# Nanobody design against ribosomal protein uS10

The target is the bacterial small ribosomal subunit protein uS10.

Target sequence: MATKVPKKTKTSSKAKAAEEATAKLRIRVMAYESKILDLSVKQIIDTALRYDAKIQGPIPLPTEIKKYTVNRAAFVYKNAREQFEMRIHKRLIDILNPSAKVIEALTNMSLPSGVNIDVKMI

Starting nanobody, numbered sequentially along the chain like the target: QVQLVEYGGGSVQAGGYLRLSCVASGSTSSIVLMGWYRQAPGKERELVASIFFEKYPKYADSVKGRFTISRDNAKNTVYLQMNSLKPEDTAVYYCAAKLGLQPNPRYWGQGTQVTVSS

The two are predicted to dock like this:
């Protein structure tokens, strides 16, 4: 038996298992327009608070800048490119130990188009 | 980017059992919710059951107590255990996957027929 069953980690594993039983729903909201982002964030928070959820945030995350170069066939000389910037605004919301009612409400709500939402359970 | 394949459909007598499974492949790490919808001939597609990650199942009233949804993220698979089947459960059953909190599922399977005879 190569594994002395990391017994010291058994105590850590039990503490880790208790931490894993504490659920945190992490919601990252992203949009190209800050107005739509803030509306969506407010809607998520209001929905969660309606069901007495415990919330951390909203935390503004750094804006991501994406640059695009577009080649145009009519410009086949030295510098035939245009560069565009797109800014992705981001917010983070954590919901602690969400109830089933909170989850149901969040999965059934309508959000404006143009919002990208990334969800993780931690 | 995500493909869903259903397994386990078929014909059974009323009171019988079936277990459906749906295997997701591709970019599966962003799947937040998986579920089962069904559509009987001449009717609209309706939610049967869904599960948020591995923890929060939801059921249509018509199947509560008879159907059980579960999800194994390690296998990228969602299961629907259908007990005490009734002829009213006859439909094509579709697996669906939802990314984020958008209102509608992003990906659908091709469907599997479930037929319950009297």
């Amino acid at each position: 038996m190569a594994t002395k069953v990391p017994k010291k980690t058994k105590t850590s594993s039990k503490a880790k298992a208790a931490e894993e039983a504490t659920a945190k729903l992490r919601i990252r909201v992203m949009a190209y327009e800050s107005k739509i982002l803030d509306l969506s964030v407010k809607q998520i928070i209001d929905t969660a608070l309606r069901y007495d959820a415990k919330i951390q945030g909203p935390i503004p995350l750094p804006t991501e800048i994406k640059k695009y170069t577009v080649n145009r066939a009519a410009f086949v000389y030295k510098n035939a490119r245009e560069q565009f910037e797109m800014r992705i605004h981001k917010r983070l919301i954590d919901i602690l130990n969400p109830s089933a009612k909170v989850i149901e409400a969040l999965t059934n709500m309508s959000l404006p188009s143009g919002v990208n939402i990334d969800v993780k359970m931690i | 980017q995500v493909q869903l394949v259903e397994y386990g459909g078929g014909s059974v007598q009323a009171g019988g059992y079936l277990r459906l499974s749906c295997v997701a492949s591709g970019s599966t790490s962003s799947i937040v919710l998986m579920g089962w919808y069904r559509q009987a001939p001449g009717k609209e597609r309706e939610l049967v059951a869904s599960i948020f990650f591995e923890k929060y199942p939801k059921y249509a009233d018509s199947v509560k107590g008879r159907f059980t949804i579960s999800r194994d993220n390690a296998k990228n698979t969602v299961y629907l255990q259908m007990n005490s089947l009734k002829p009213e459960d006859t439909a094509v059953y579709y697996c669906a996957a939802k990314l984020g909190l958008q209102p509608n599922p992003r990906y659908w399977g091709q469907g599997t027929q479930v037929t319950v005879s009297s």

All structures and effects on binding described here are computed predictions, and none has been measured.

## Trial 1: Y56G, K58R and L101M

The model says Y56G, K58R and L101M together greatly weaken the interface. In the starting binder, CDR2 residue Tyr56 hydrogen-bonds to the backbone of target Pro98 and lies against Ala100, Ile103 and Met121. Binder Lys58 rests on target Glu104, and CDR3 residue Leu101 on target Ile117 and Val119. The variant has no reliable pose. Glycine removes both the ring and the hydroxyl of Tyr56, a plausible cause, though the other replacements may contribute.

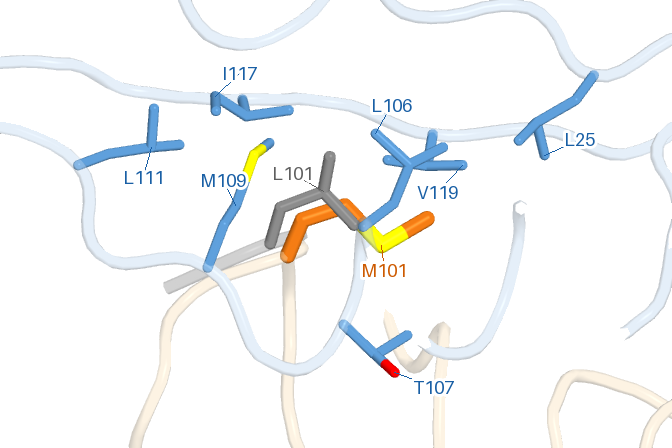
L101M laid onto the earlier pose near target Ile117 and Val119, with the old side chain gray, the new one orange and target residues blue. Only one of the repeated predictions is pictured each time, with dashes for its possible hydrogen bonds; the description keeps to bonds found in a majority of the models.

## Trial 2: F53E, Y56H and K58Q

The interaction made by the F53E, Y56H, K58Q variant is predicted to be far weaker than that of the starting design. Binder Phe53 covers target Val119, Lys120 and Met121, a largely nonpolar stretch of strand that is probably a poor place for a carboxylate. Histidine lacks the reach of Tyr56, and glutamine removes the positive charge beside target Glu104. The model cannot place this variant with confidence, so these explanations remain inferences.

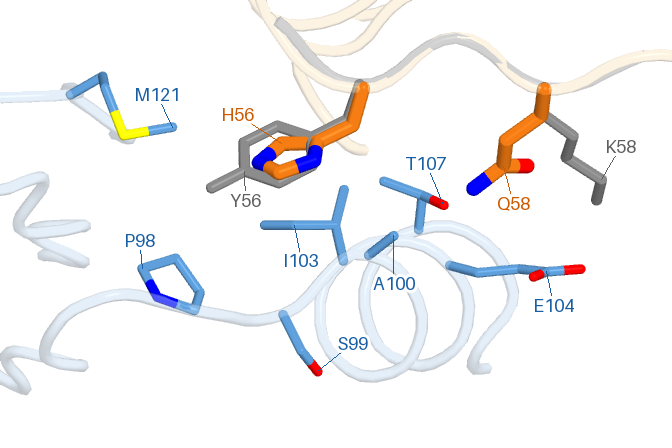
Y56H and K58Q laid onto the earlier pose near target Pro98, Ile103 and Glu104.

## Trial 3: L33N, Y56S and Q102Y

Here L33N, Y56S and Q102Y sharply lower predicted binding. Leu33 in the binder's CDR1 sits against target Thr107, while Gln102 in CDR3 only grazes target Val115. Serine keeps a hydroxyl at position 56, but on a side chain probably too short to stand in for tyrosine. Again no dependable pose emerges, and again Tyr56 is among the residues replaced.

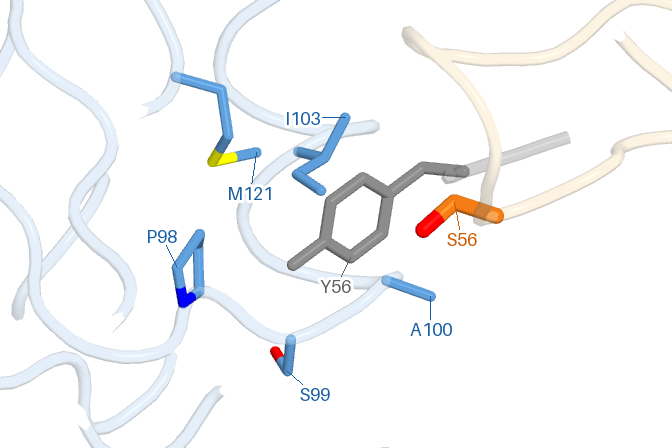
Y56S beside target Pro98, Ala100, Ile103 and Met121.

## Trial 4: L101F

The model says L101F strengthens the interface. Where leucine reaches only target Ile117 and Val119, phenylalanine also meets Ile27, Leu106 and Met109. The larger ring appears to fill a hydrophobic pocket between the target's helix and strands. Nearby, binder Lys98 gains a hydrogen bond to target Asn108, and the backbone of binder Gln102 bonds to the backbone of target Thr107 and Met109. This variant becomes the best design so far.

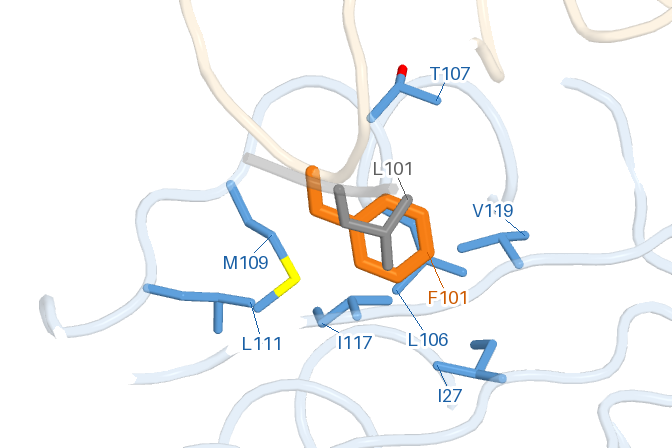
L101F among target Ile27, Leu106, Met109, Ile117 and Val119.

## Trial 5: F53L and K55Y

The interaction made by the F53L, K55Y variant gains predicted strength over the best design so far. Binder Leu53 keeps target Val119 and Lys120 but gives up Met121. Binder Tyr55 now lies on that methionine, whereas Lys55 had no consistent partner. Binder Phe52 shifts from Met121 to Val119, Lys58 stops packing against target Glu104, and Lys98 loses a bond to the target's Thr107 backbone.

An aromatic ring suits methionine's flexible, nonpolar side chain, although neither replacement is tested alone. Both are carried forward.

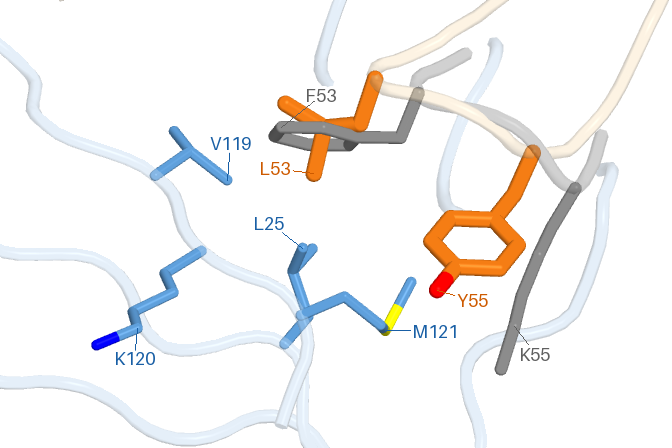
F53L and K55Y beside target Val119, Lys120 and Met121.

## Trial 6: F52N, L53I and F101Y

Here F52N, L53I and F101Y cut predicted binding steeply and leave no credible pose. Binder Phe52 normally covers target Leu25, Ile103, Thr107 and Val119, a surface that a small amide is ill suited to. The pocket around binder Phe101, which at this stage also includes target Ile44 and Leu111, offers little to a tyrosine hydroxyl. Isoleucine adds branching near the backbone at position 53. Any of these could contribute.

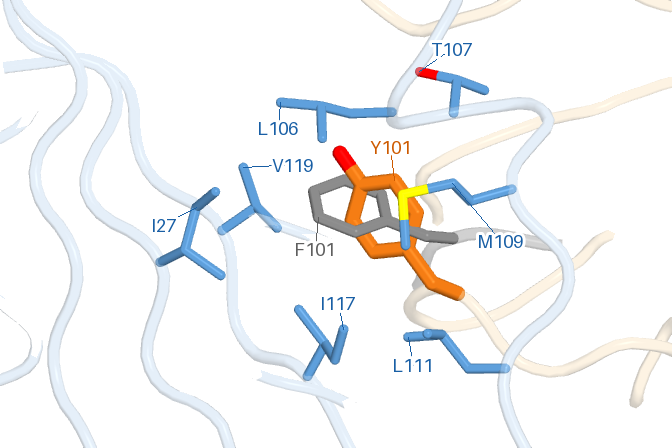
F101Y among target Ile27, Leu106, Met109, Leu111, Ile117 and Val119.

## Trial 7: Q102G

The model says Q102G weakens the interface considerably. In the best design so far, binder Gln102 only brushes target Thr107, Asn108 and Met109. Glycine forms backbone hydrogen bonds with Thr107 and Met109, and binder Lys98 and Phe101 also pick up Thr107. However, binder Leu33 loses Thr107, Phe52 loses target Val119, and Lys98 loses target Asn108. These exchanges do not clearly explain so large a drop, though glycine may make CDR3 too flexible.

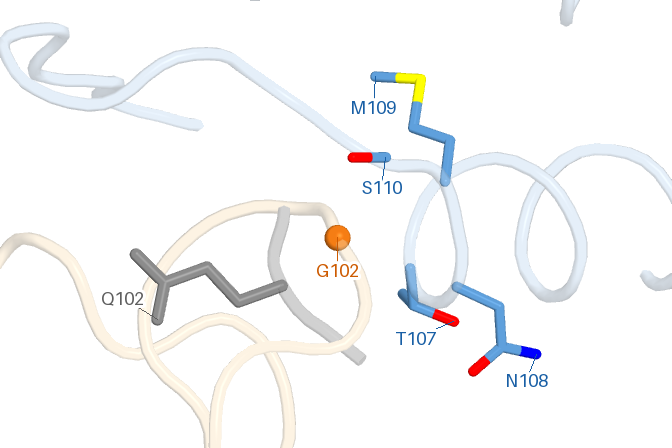
Q102G beside target Thr107, Asn108, Met109 and Ser110.

## Trial 8: L53N and Y55E

The interaction made by the L53N, Y55E variant loses much of its predicted strength against the best design so far. Binder Asn53 leaves target Val119 and Lys120 for Met121, which Glu55 hardly reaches. Binder Tyr56 also slips off target Pro98. New contacts from binder Phe52 to Met121, and from Lys98 and Phe101 to target Thr107, do not compensate. This part of the target strand seems to prefer nonpolar cover.

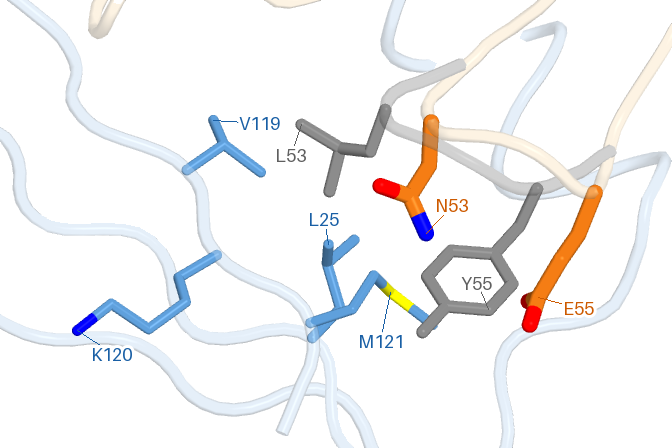
L53N and Y55E beside target Val119, Lys120 and Met121.

## Trial 9: S30N

Here S30N keeps predicted binding about steady. Ser30 in the binder's CDR1 has no lasting target contact, and asparagine only skims target Ile117. Elsewhere, binder Lys98 gains a bond to the target's Thr107 backbone and Phe52 loses target Val119. Exchanging small polar residues at the rim appears to matter little in this setting, and the replacement is not kept.

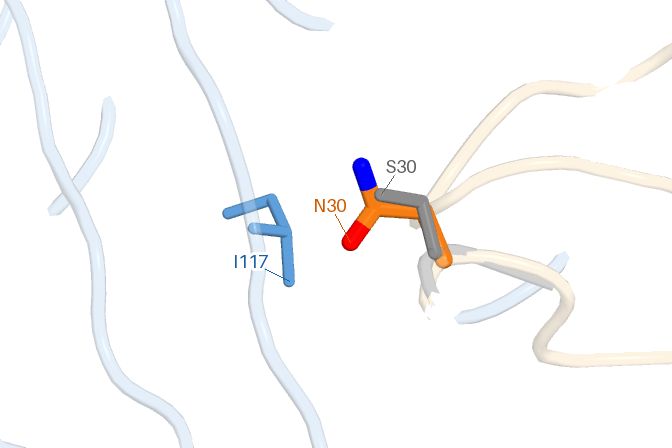
S30N near target Ile117.

## Trial 10: S29N, Y55I and P103H

The model says S29N, Y55I and P103H make the interface much weaker. Binder position 29 stays marginal to target Asp118, and Ile55 still meets target Met121. Binder Pro103 lightly touches target Thr107 through Ser110, whereas histidine bonds to the Asn108 backbone and rests on Ser110. Meanwhile, binder Tyr56 loses its packing on target Pro98 and Lys98 its bond to Asn108. Removing the tyrosine ring or the proline's rigidity may disturb these neighbors.

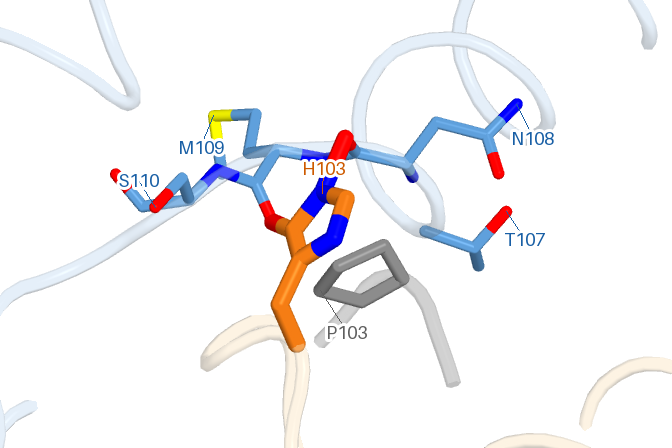
P103H beside target Thr107, Asn108, Met109 and Ser110.

## Trial 11: F52Y

The interaction made by the F52Y variant is predicted to fall far below that of the best design so far. The only addition is a hydroxyl, yet the model no longer finds a trustworthy pose. Binder Phe52 is set among target Leu25, Ile103, Thr107 and Val119, where that hydroxyl probably lacks room or a hydrogen-bonding partner. Because the replacement is made alone, it shows directly how sensitive the prediction is to this position.

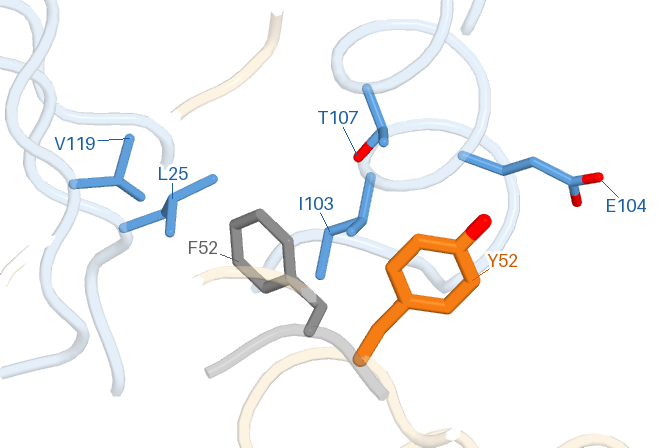
F52Y among target Leu25, Ile103, Thr107 and Val119.

## Trial 12: Y56V, K98S and P103H

Here Y56V, K98S and P103H lower expected binding by a wide margin, and the pose becomes uncertain. Valine is nonpolar but cannot supply the hydrogen bond from binder Tyr56 to target Pro98. Serine is probably too short to keep the bond from binder Lys98 to target Asn108. Histidine also removes a backbone restraint in CDR3, and the effects cannot be separated.

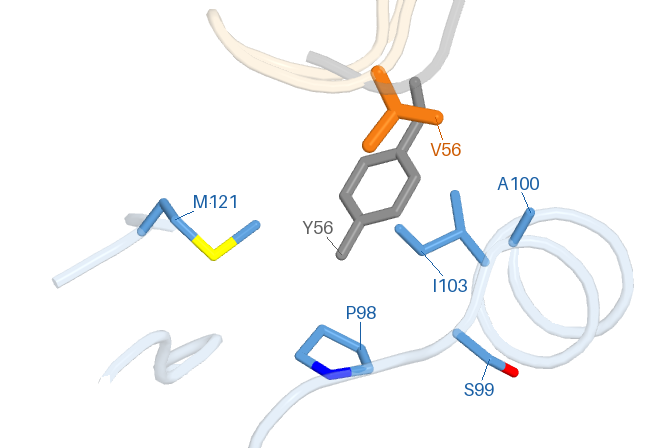
Y56V beside target Pro98, Ala100, Ile103 and Met121.

## Trial 13: K58N

The model says K58N weakens the interface. In the best design so far, binder Lys58 forms a salt bridge with Glu104 on the target helix. The shorter, neutral asparagine scarcely reaches it, and a new bond from binder Lys98 to the target's Thr107 backbone does not offset the change. The lost charge pair is the likely cause.

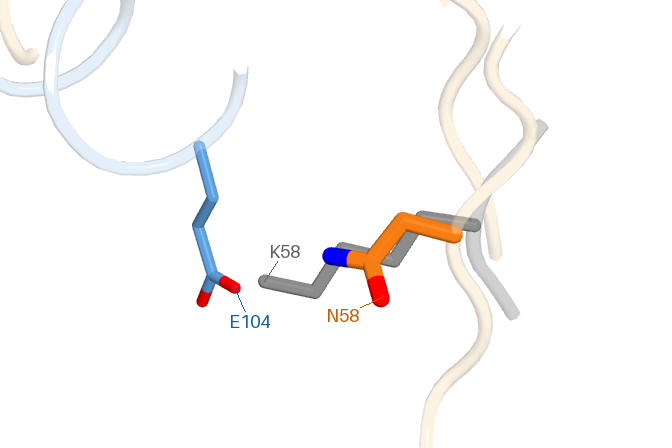
K58N near target Glu104.

## Trial 14: G100L, Q102K and P103A

The interaction made by the G100L, Q102K, P103A variant is modelled as far weaker than that of the best design so far. The original residues make only glancing contacts, binder Gly100 with target Ile117, and Gln102 and Pro103 around target Asn108. The variant nevertheless has no settled pose. These residues flank binder Phe101 and may shape the turn that directs it into its pocket.

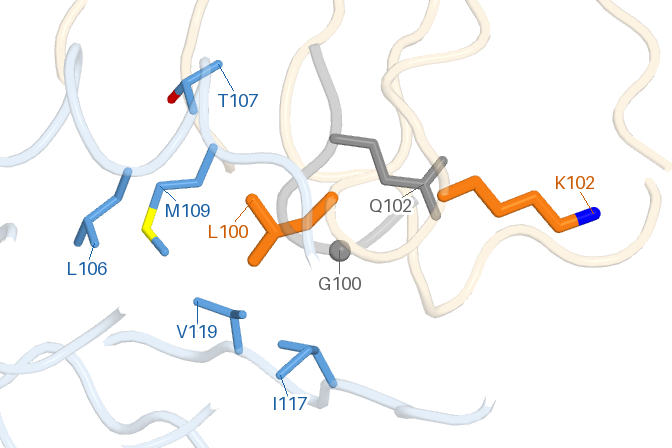
G100L and Q102K near target Thr107, Met109 and Ile117.

## Trial 15: Y55L and G100S

Here Y55L and G100S markedly reduce predicted binding. Binder Leu55 still lies on target Met121, and Ser100, like glycine, just grazes target Ile117. The losses appear elsewhere: binder Tyr56 stops packing against target Pro98 and Ala100, and Lys98 loses its bond to target Asn108. Packing on Pro98 also disappears in trials 8 and 10, which suggests that Tyr55 helps position Tyr56, although each of these variants carries other replacements.

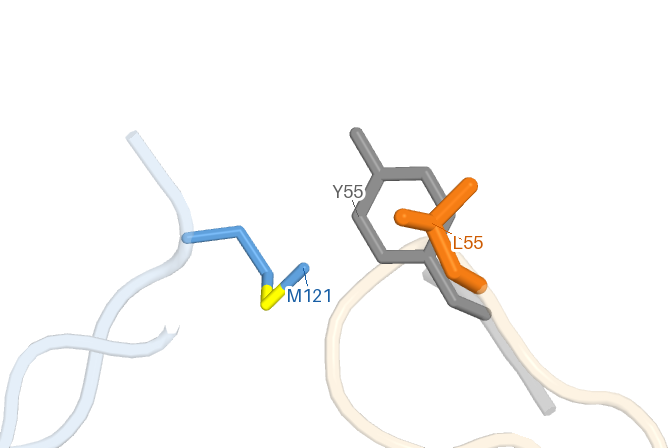
Y55L beside target Met121.

## Trial 16: S30N, V32S and L33V

The model says S30N, V32S and L33V strengthen the interface. Binder Asn30 now hydrogen-bonds to target Asn116. Ser32 keeps only a faint version of Val32's contact with target Val119, while Val33 stays on target Thr107. Binder Lys58 adds packing against target Glu104, and Phe101 trades target Leu111 for Thr107.

S30N alone makes little difference in trial 9, so the smaller neighbors may let CDR1 settle where asparagine can reach a partner. All three replacements are carried forward.

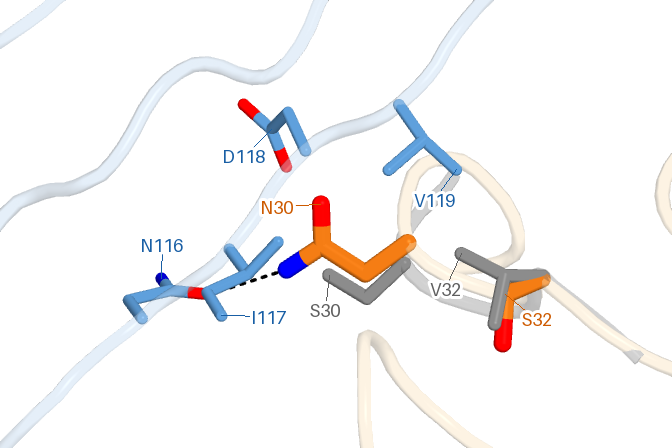
S30N and V32S along target Asn116, Ile117, Asp118 and Val119.

## Trial 17: Y56E and K58F

The interaction made by the Y56E, K58F variant loses a great deal of predicted strength against the best design so far. Neither new residue holds a target contact. Binder position 56 gives up target Pro98, Ala100 and Ile103, and position 58 loses the Glu104 salt bridge. Binder Tyr55 moves onto Pro98 and Ile103 and Glu54 onto target Met121, while Phe101 loses target Thr107 and Pro103 loses target Asn108. The likely problem is a charge facing a nonpolar patch and a nonpolar ring facing an acid.

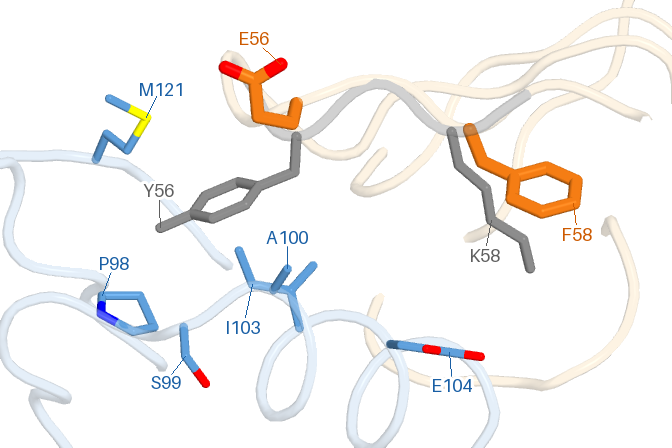
Y56E and K58F near target Pro98, Ala100, Ile103 and Glu104.

## The best design and what uS10 favors

The best design overall comes from trial 16 and carries S30N, V32S, L33V, F53L, K55Y and L101F. It has a confidently modelled interface and is predicted to bind far better than the starting nanobody.

Final sequence: QVQLVEYGGGSVQAGGYLRLSCVASGSTSNISVMGWYRQAPGKERELVASIFLEYYPKYADSVKGRFTISRDNAKNTVYLQMNSLKPEDTAVYYCAAKLGFQPNPRYWGQGTQVTVSS

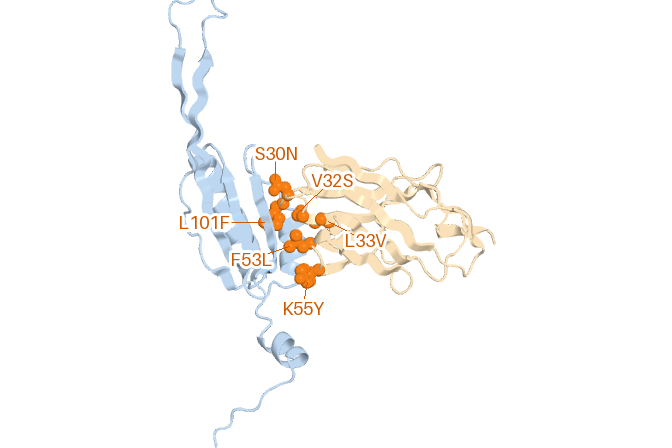
The final complex, with the target pale blue, the binder pale orange and the side chains that differ from the start as orange spheres.

The predictions favor a hydrophobic core built on two binder phenylalanines. Phe101 fills the pocket lined by target Ile27, Ile44, Leu106, Met109, Ile117 and Val119, and Phe52 covers target Leu25, Ile103, Thr107 and Val119. Binder Leu53 and Tyr55 extend this cover along the target strand to Met121. Position 56 favors tyrosine, which both lies on target Ala100 and Ile103 and bonds to the Pro98 backbone. Every variant without it fares much worse, though always with other replacements present.

At the rim, the predictions favor polar partners: binder Lys58 for target Glu104, Lys98 for target Asn108 and the Thr107 backbone, and Asn30, together with Ser32 and Val33, for target Asn116.

They disfavor a hydroxyl on binder Phe52, a short neutral residue in place of Lys58, and glycine at 102. Combined replacements also argue against polar or acidic residues at 53 and 55, aliphatic substitutes for Tyr55, and changes to Gly100 or Pro103, which may matter more for the shape of CDR3 than for their own contacts.